# Side-chain swaps in a minibinder against a DUF6841 protein

The target was a DUF6841 domain-containing protein from Alphaproteobacteria, or possibly one domain of it.

Target sequence: MDLTQTLTAFYRDYITAWNAREFDRLAGFFDEPCMVATPDGAQSFASLADYQARQRQSFAAYEARGYSHTAVGELAVTPFGPGLALMDAPDVRRMHRDGSIMERRTAHYMLRLTPDGWRFVLVASYIIA

Starting binder sequence: MSKSKLVFDLANGRIYLSDSPDTPLAEFDPSAASEDAPDNARAFAKSLLKDVGLEVVVTDSRR

The two are predicted to dock like this:
Amino acid sequence: MDLTQTLTAFYRDYITAWNAREFDRLAGFFDEPCMVATPDGAQSFASLADYQARQRQSFAAYEARGYSHTAVGELAVTPFGPGLALMDAPDVRRMHRDGSIMERRTAHYMLRLTPDGWRFVLVASYIIA
Amino acid sequence: MSKSKLVFDLANGRIYLSDSPDTPLAEFDPSAASEDAPDNARAFAKSLLKDVGLEVVVTDSRR
């Protein structure tokens, strides 16, 4: 299986876990340290427990707005060398329970291959108009 | 939070935040990196700056 197929399947599994609210499983998609960047700033997390806490806060905010699930479009995978890749997800949609789009985001990722498989180490995302 | 820079130190095979260089996000063998890695890192850097305002520095030793 080529790298694009592998990382696309990894991302689909991540979105499945995200939509199922499986926070302990979600932590397993990331490595320590990892970094999250938005236009408001960047933060690194030395601990996946601290990153999980941020994810739970994000879900609480979405749930308060009627959030149902995230849908994703096509991905672009850019290999960097053995065990390192960049990924772009230009079409990440947070869906409302009524079927409308609550927000649309673009996301950029960096991933590394560990002995236990691929892991995210950087997530940068932006709400697009 | 203080703004930090993301550093792609391709010559030494290290990717790290400028304020935490001893705990890199990734390490790799620079001789095993793809030939296009510097150009791909620079394209990614443009996207990060444009989309989230994150400054990225790319250093390499390409001939």

All structures and outcomes below are a model's predictions, plausible but never checked by experiment.

## Mutant 1: F8I, L54M

In the starting design, binder F8 lay in the first strand against target F80 and M110, while L54, in a loop, touched target M35. With both swaps made, the design ranked worse, and the start was kept. The model could not place the mutant reliably on the target. Losing the broad aromatic ring at position 8 may have mattered, but the swaps were not tested separately.

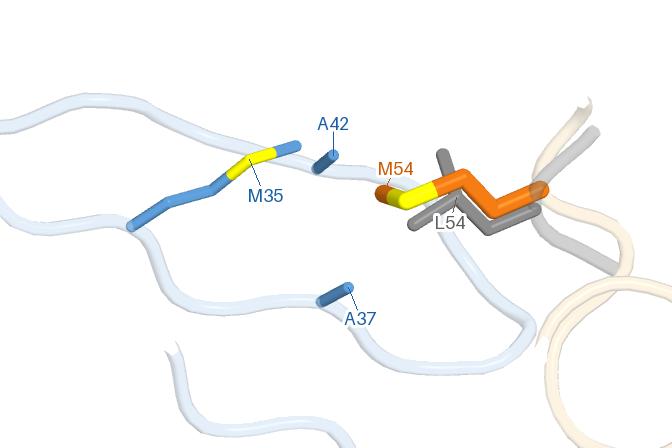
L54M near target M35, A37 and A42, with the old side chain gray, the new one orange and target residues blue, as in all close-ups. In every panel, a dashed line is a polar contact in that particular model; the text goes by what most predictions agree on, which may be fewer bonds.

## Mutant 2: I15V, A32K

Binder I15, in the second strand, rested on target M110, and the loop residue A32 met target P82. This pair ranked better and became the best design so far. V15 and K32 kept the same partners, so the contacts did not explain the gain or show which swap produced it.

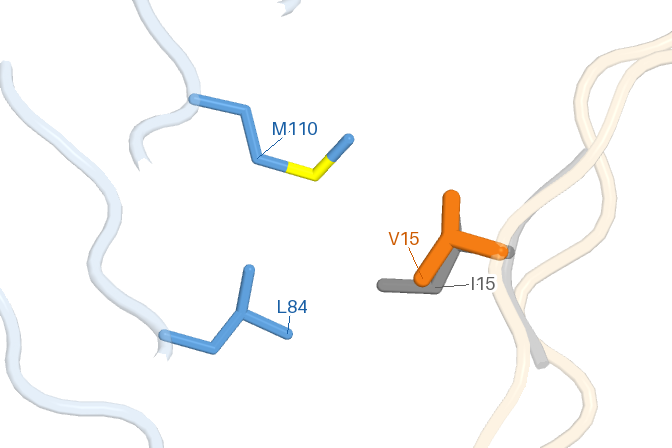
I15V beside target L84 and M110.

## Mutant 3: L48F

L48 pointed from the binder's helix toward target H108. Phenylalanine here ranked far worse and was dropped. No dependable complex emerged, which suggested that the space beside H108 could take a leucine but not a larger, rigid ring.

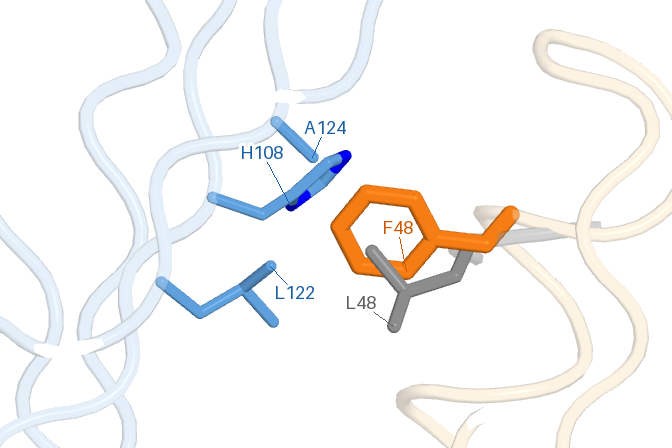
L48F overlaid on the earlier design's pose, with target H108, L122 and A124.

## Mutant 4: L17F, K32S, S47A, V52F

Binder L17, in the second strand, touched target M35, and K32 touched target P82. On the helix, S47 grazed target H108, while V52 sat among target A37, T38, P39, A124 and S125. The mutant ranked far worse than the best design so far. Its position on the target was uncertain. Either new phenylalanine could have crowded the interface, though no single swap could be blamed.

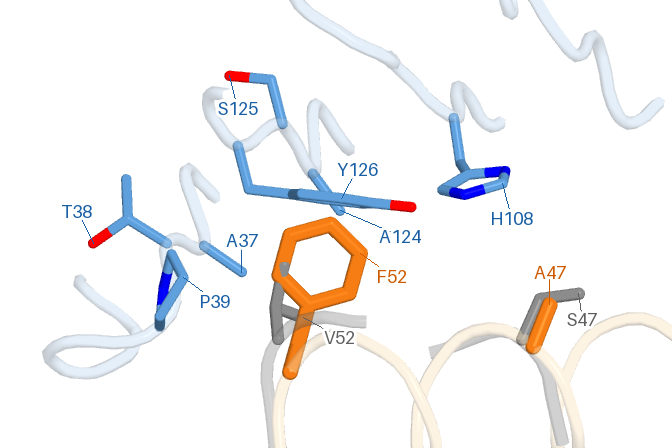
V52F and S47A with target A37, T38, P39, H108 and A124 to Y126.

## Mutant 5: A26L

A26, in the binder's third strand, lay against target R112. The swap to leucine ranked far worse, and the model found no convincing way to seat the binder. There was probably little room for a longer side chain where this strand met the target.

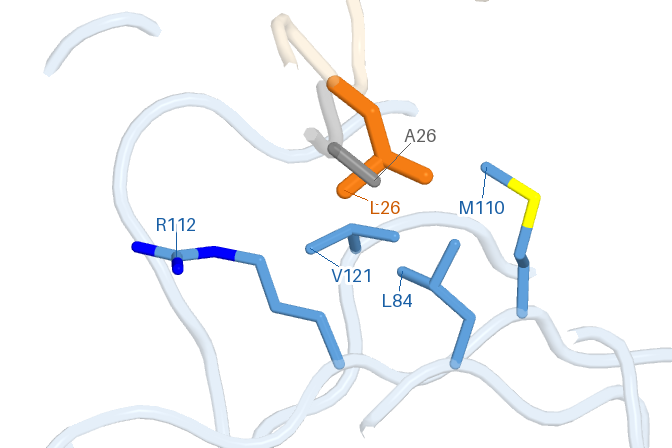
A26L among target L84, M110, R112 and V121.

## Mutant 6: N40V

The polar N40 on the binder's helix touched target T78. Valine ranked better and was carried forward. V40 kept T78 and also reached target F80 and L86, although binder F44 lost touch with target Y109. A compact hydrophobic group likely suited this greasy patch better than an amide, which is costly to bury without hydrogen-bond partners.

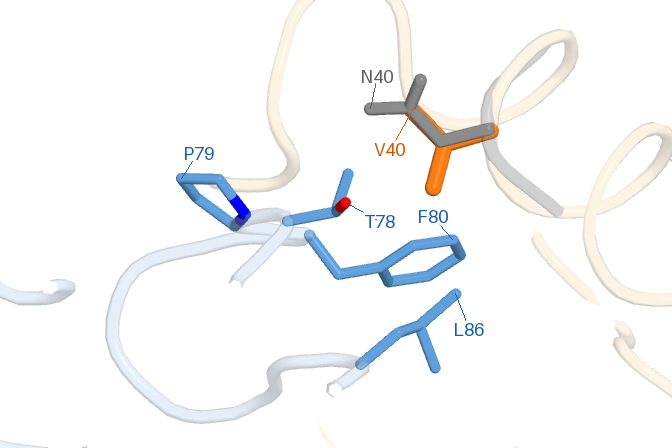
N40V with target T78, P79, F80 and L86.

## Mutant 7: A33V

A33, in the loop before the binder's helix, only brushed target F80 and G81. This mutant ranked far worse and was set aside. With no trustworthy complex to inspect, the cause was unclear. A branched valine may have disturbed the loop, whose next residue, S34, hydrogen-bonded to the target backbone.

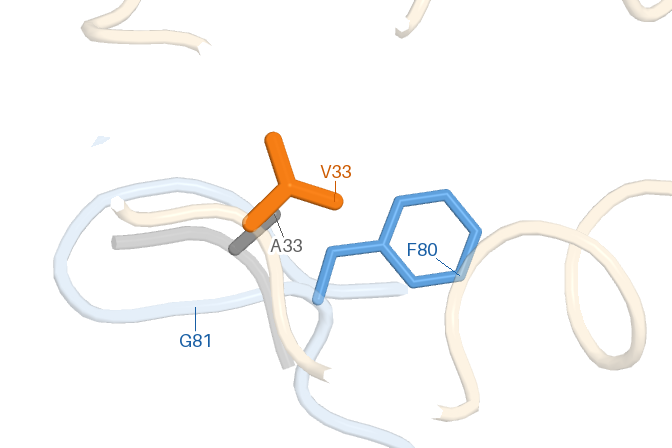
A33V next to target F80 and G81.

## Mutant 8: T23R, S34N, E35P, S47K

In the binder's loops, T23 skimmed target P33, E35 had no lasting partner, and S34 touched target F80 and hydrogen-bonded to the backbone of F80 and G81. S47 on the helix made slight contact with target H108. Together the swaps ranked better, giving a new best design so far.

K47 formed a salt bridge with target D88 and leaned on H108. N34 kept the backbone-to-backbone bond with F80 but lacked serine's other hydrogen bonds. R23 grazed target P33 and A46, P35 stayed clear, and binder L6 picked up target L122. The new charge pair was a plausible source of the gain, but it was never isolated.

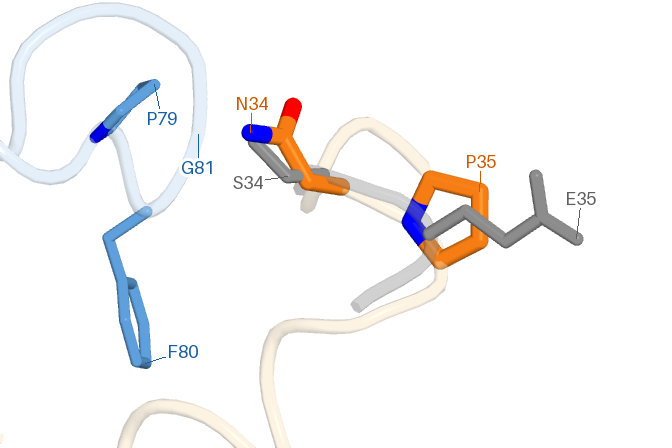
S34N and E35P beside target P79, F80 and G81.

## Mutant 9: A37M, V40Y, V52W

Along the binder's helix, A37 touched target F80, V40 met target T78, F80 and L86, and V52 filled the site formed by target A37 to P39 and A124 to Y126. Enlarging all three ranked far worse, so the swaps were discarded.

M37 added target L84, Y40 traded L86 for P79, and W52 kept valine's partners. However, binder L10 and F28 came away from F80, and L48 from target H108. The extra bulk seemed to displace existing packing.

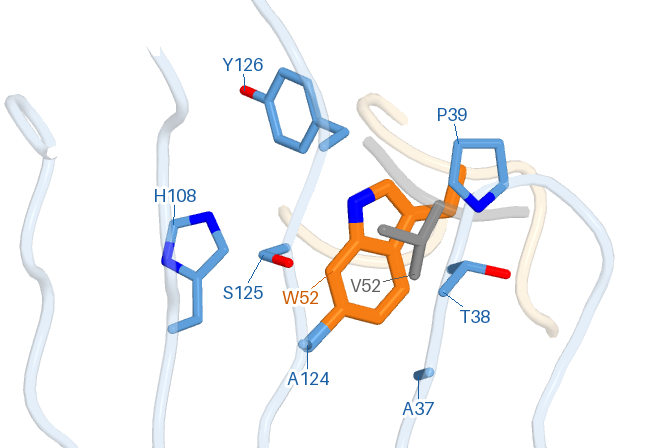
V52W with target A37, T38, P39, H108 and A124 to Y126.

## Mutant 10: S20K, R23T, D51N

Binder S20 sat in a loop without a regular target partner, and R23 lightly touched target P33 and A46. D51, on the helix, hydrogen-bonded to target H108 and Y126. The combination, which restored the original T23, ranked better and took over as the best design so far.

K20 gained a hydrogen bond to target S44, and T23 just reached P33. N51 remained against Y126 and bonded to it, but lost the bond to H108, while binder L48 gained target A124. Lysine's reach or the removal of a charge at position 51 could each have helped.

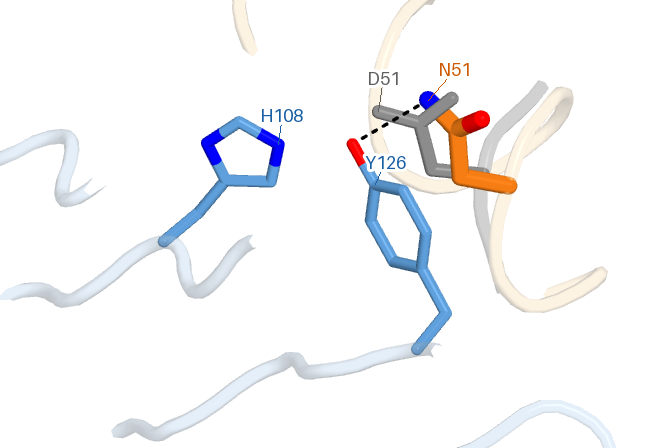
D51N with target H108 and Y126.

## Mutant 11: V15Q, K32R, F44Y

Binder V15 contacted target M110, K32 contacted target P82, and F44 projected from the helix onto target L86, H108 and L122. The result ranked far worse and was not kept.

Each new residue held the old partners, and Y44 added a hydrogen bond to the backbone of target Y109. Yet binder L6, L25 and V40 lost target L122, M35 and L86, respectively. Polar groups at positions 15 and 44 may have unsettled a largely hydrophobic surface.

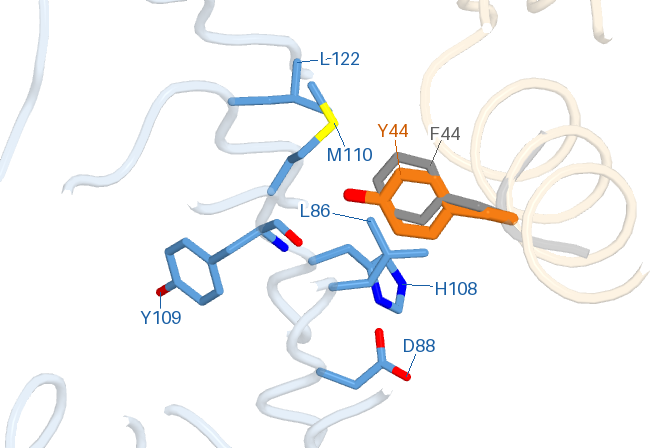
F44Y among target L86, D88, H108, Y109, M110 and L122.

## Mutant 12: F44V, V52S, L54M

Binder F44 covered target L86, H108 and L122, V52 nestled against target A37 to P39 and Y126, and L54 brushed target M35, A37 and A42. These swaps ranked far worse than the best design so far.

The binder shifted. V44 retained only H108 and S52 only P39, while M54 settled on target A37. Binder V15 and L25 left target M110, and the K20 hydrogen bond disappeared. Shrinking both helix side chains probably removed packing that had held the binder in place.

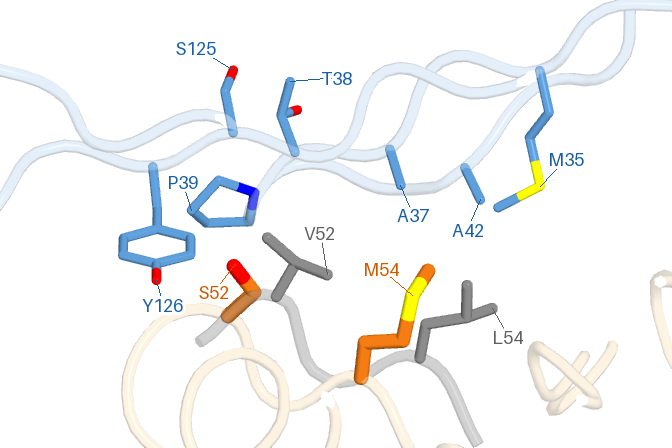
V52S and L54M with target M35, A37, T38, P39, A42, S125 and Y126.

## Mutant 13: F44Y

This time binder F44, still against target L86, H108 and L122, was changed alone. Tyrosine ranked worse, so phenylalanine stayed. Y44 again bonded to the backbone of target Y109, but it lost L122, and binder L48 lost target A124. Accommodating the hydroxyl apparently cost more in packing than the hydrogen bond returned.

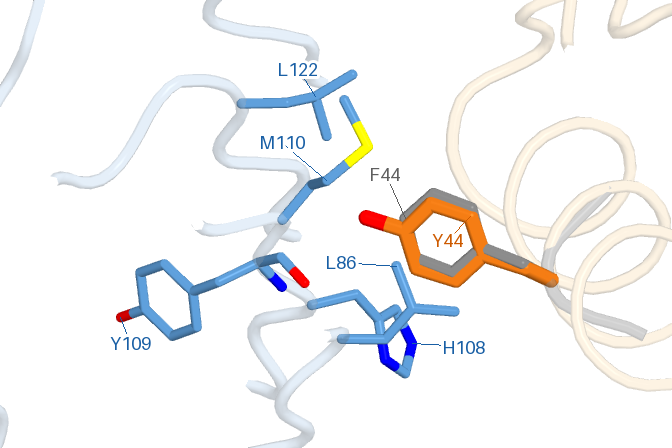
F44Y with target L86, H108, Y109, M110 and L122.

## Mutant 14: A41V, V52Y

On the binder's helix, A41 faced target F80, and V52 touched target A37 to P39 and Y126. The double mutant ranked far worse and was rejected.

V41 still met F80, and Y52 added target A124 and S125, with a hydrogen bond to the S125 backbone. Meanwhile binder L10 lost F80, and L25 lost target C34 and V121. As in mutant 9, larger helix residues may have pried other parts of the binder away.

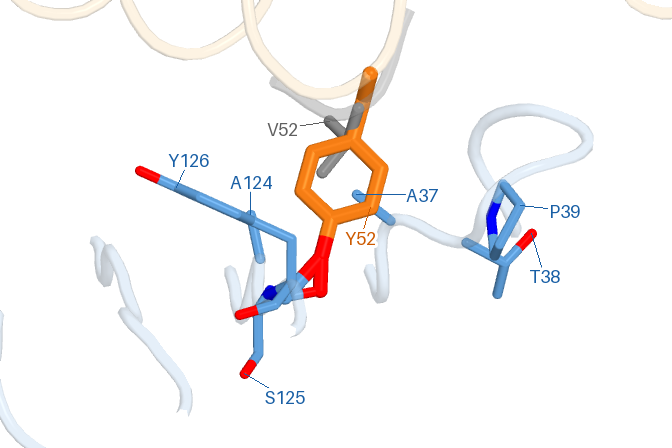
V52Y with target A37, T38, P39 and A124 to Y126.

## Mutant 15: A26E, F44R

Binder A26 now only skimmed target L84 and R112, while F44 lay on target L86, H108 and L122. With charges at both positions, the design ranked far worse. No reliable complex was predicted, so there was no evidence of pairing with target R112 or D88. Both swaps fitted earlier hints that position 26 lacked room and position 44 preferred a nonpolar ring.

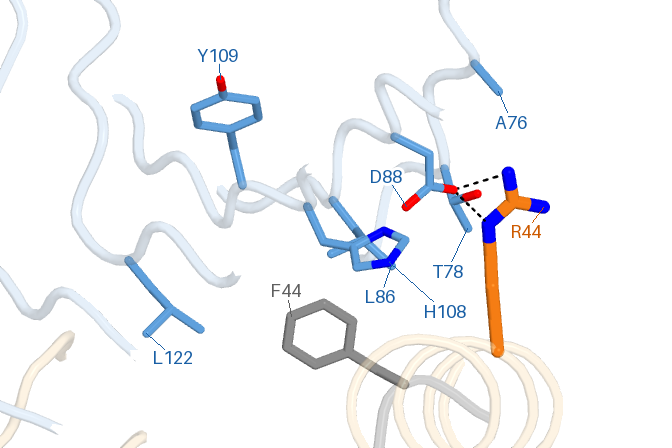
F44R with target A76, T78, L86, D88, H108, Y109 and L122.

## Mutant 16: S2A, A37I

S2, near the binder's N-terminus, made no persistent contact, and binder A37 touched target F80. The mutant ranked worse, leaving the best design so far unchanged. A2 remained free and I37 still met F80. Binder A26 gained target L84, but V40 lost target L86. Isoleucine nudging the helix was the likelier cause, though it was not tested alone.

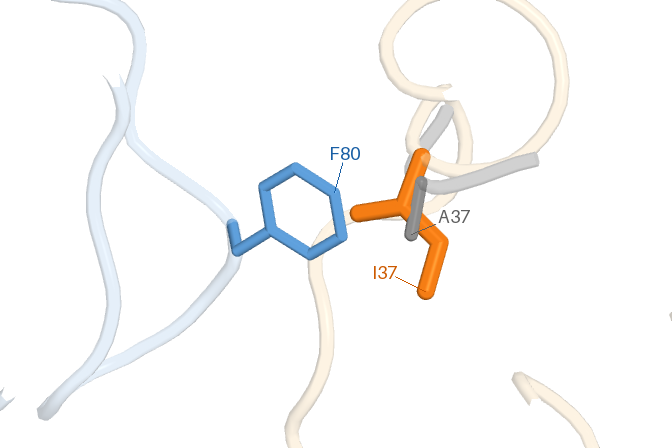
A37I against target F80.

## Mutant 17: L25G

L25, in the binder's third strand, reached into a cluster of target P33, C34, M35, M110 and V121. Removing its side chain ranked far worse.

G25 made only faint contact with P33. Binder L17 and A26 found new partners, but F28 lost target F80, L48 lost target A124, and K20 lost its bond to target S44. Leucine appeared to be an anchor whose removal was felt across the interface, and glycine may also have destabilized the strand.

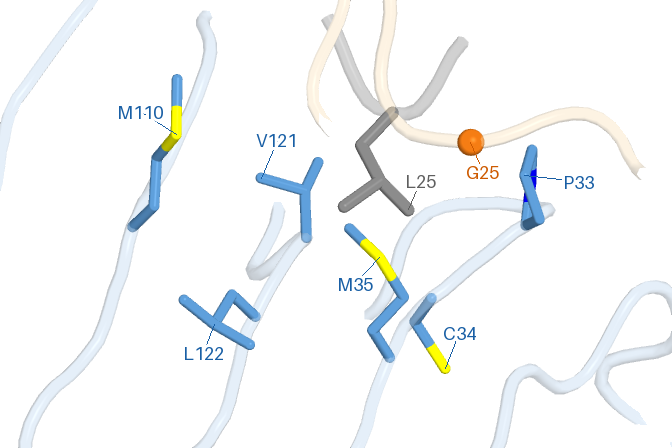
L25G with target P33, C34, M35, M110, V121 and L122.

## The best design and what this target wants

Mutant 10 was the best overall. It ranked far better than the start and had a confidently predicted interface. It carried I15V, S20K, A32K, S34N, E35P, N40V, S47K and D51N.

Final binder sequence: MSKSKLVFDLANGRVYLSDKPDTPLAEFDPSKANPDAPDVARAFAKKLLKNVGLEVVVTDSRR

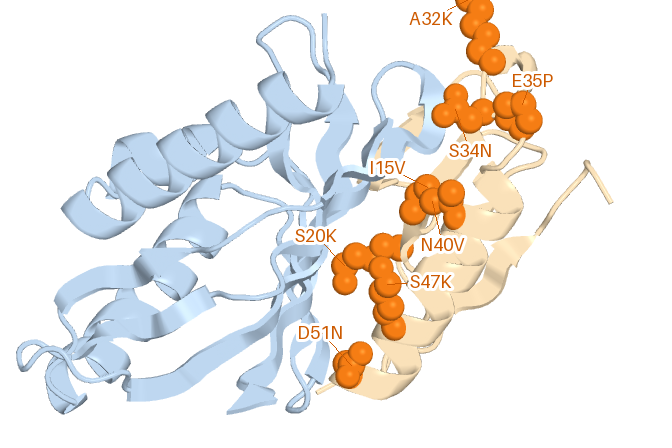
The final complex, with the target pale blue, the binder pale orange and side chains that differ from the start as orange spheres.

The predictions favored closely fitted hydrophobic side chains across the target's strands. Single swaps gave the clearest support for binder L25 in the cluster around target M35 and M110, V40 by target F80 and L86, F44 over target L86, H108 and L122, and L48 beside target H108. Binder F8, L10 and F28 also surrounded target F80, and V15 covered target M110. V52 seemed well sized for the site by target P39 and Y126, although it was only changed in combinations.

Polar contacts appeared to belong around this core: binder K47 with target D88, K20 with target S44, N51 with target Y126, and the backbone of N34 with target F80. The new side chains there arrived in groups, so their separate value was uncertain.

The predictions favored keeping alanine at binder positions 26 and 33, and more tentatively at 37 and 41. They argued against aromatic rings at 48 and probably 52, against emptying position 25, and against polar groups at 44. An added hydrogen bond did not pay when existing packing was lost along with it.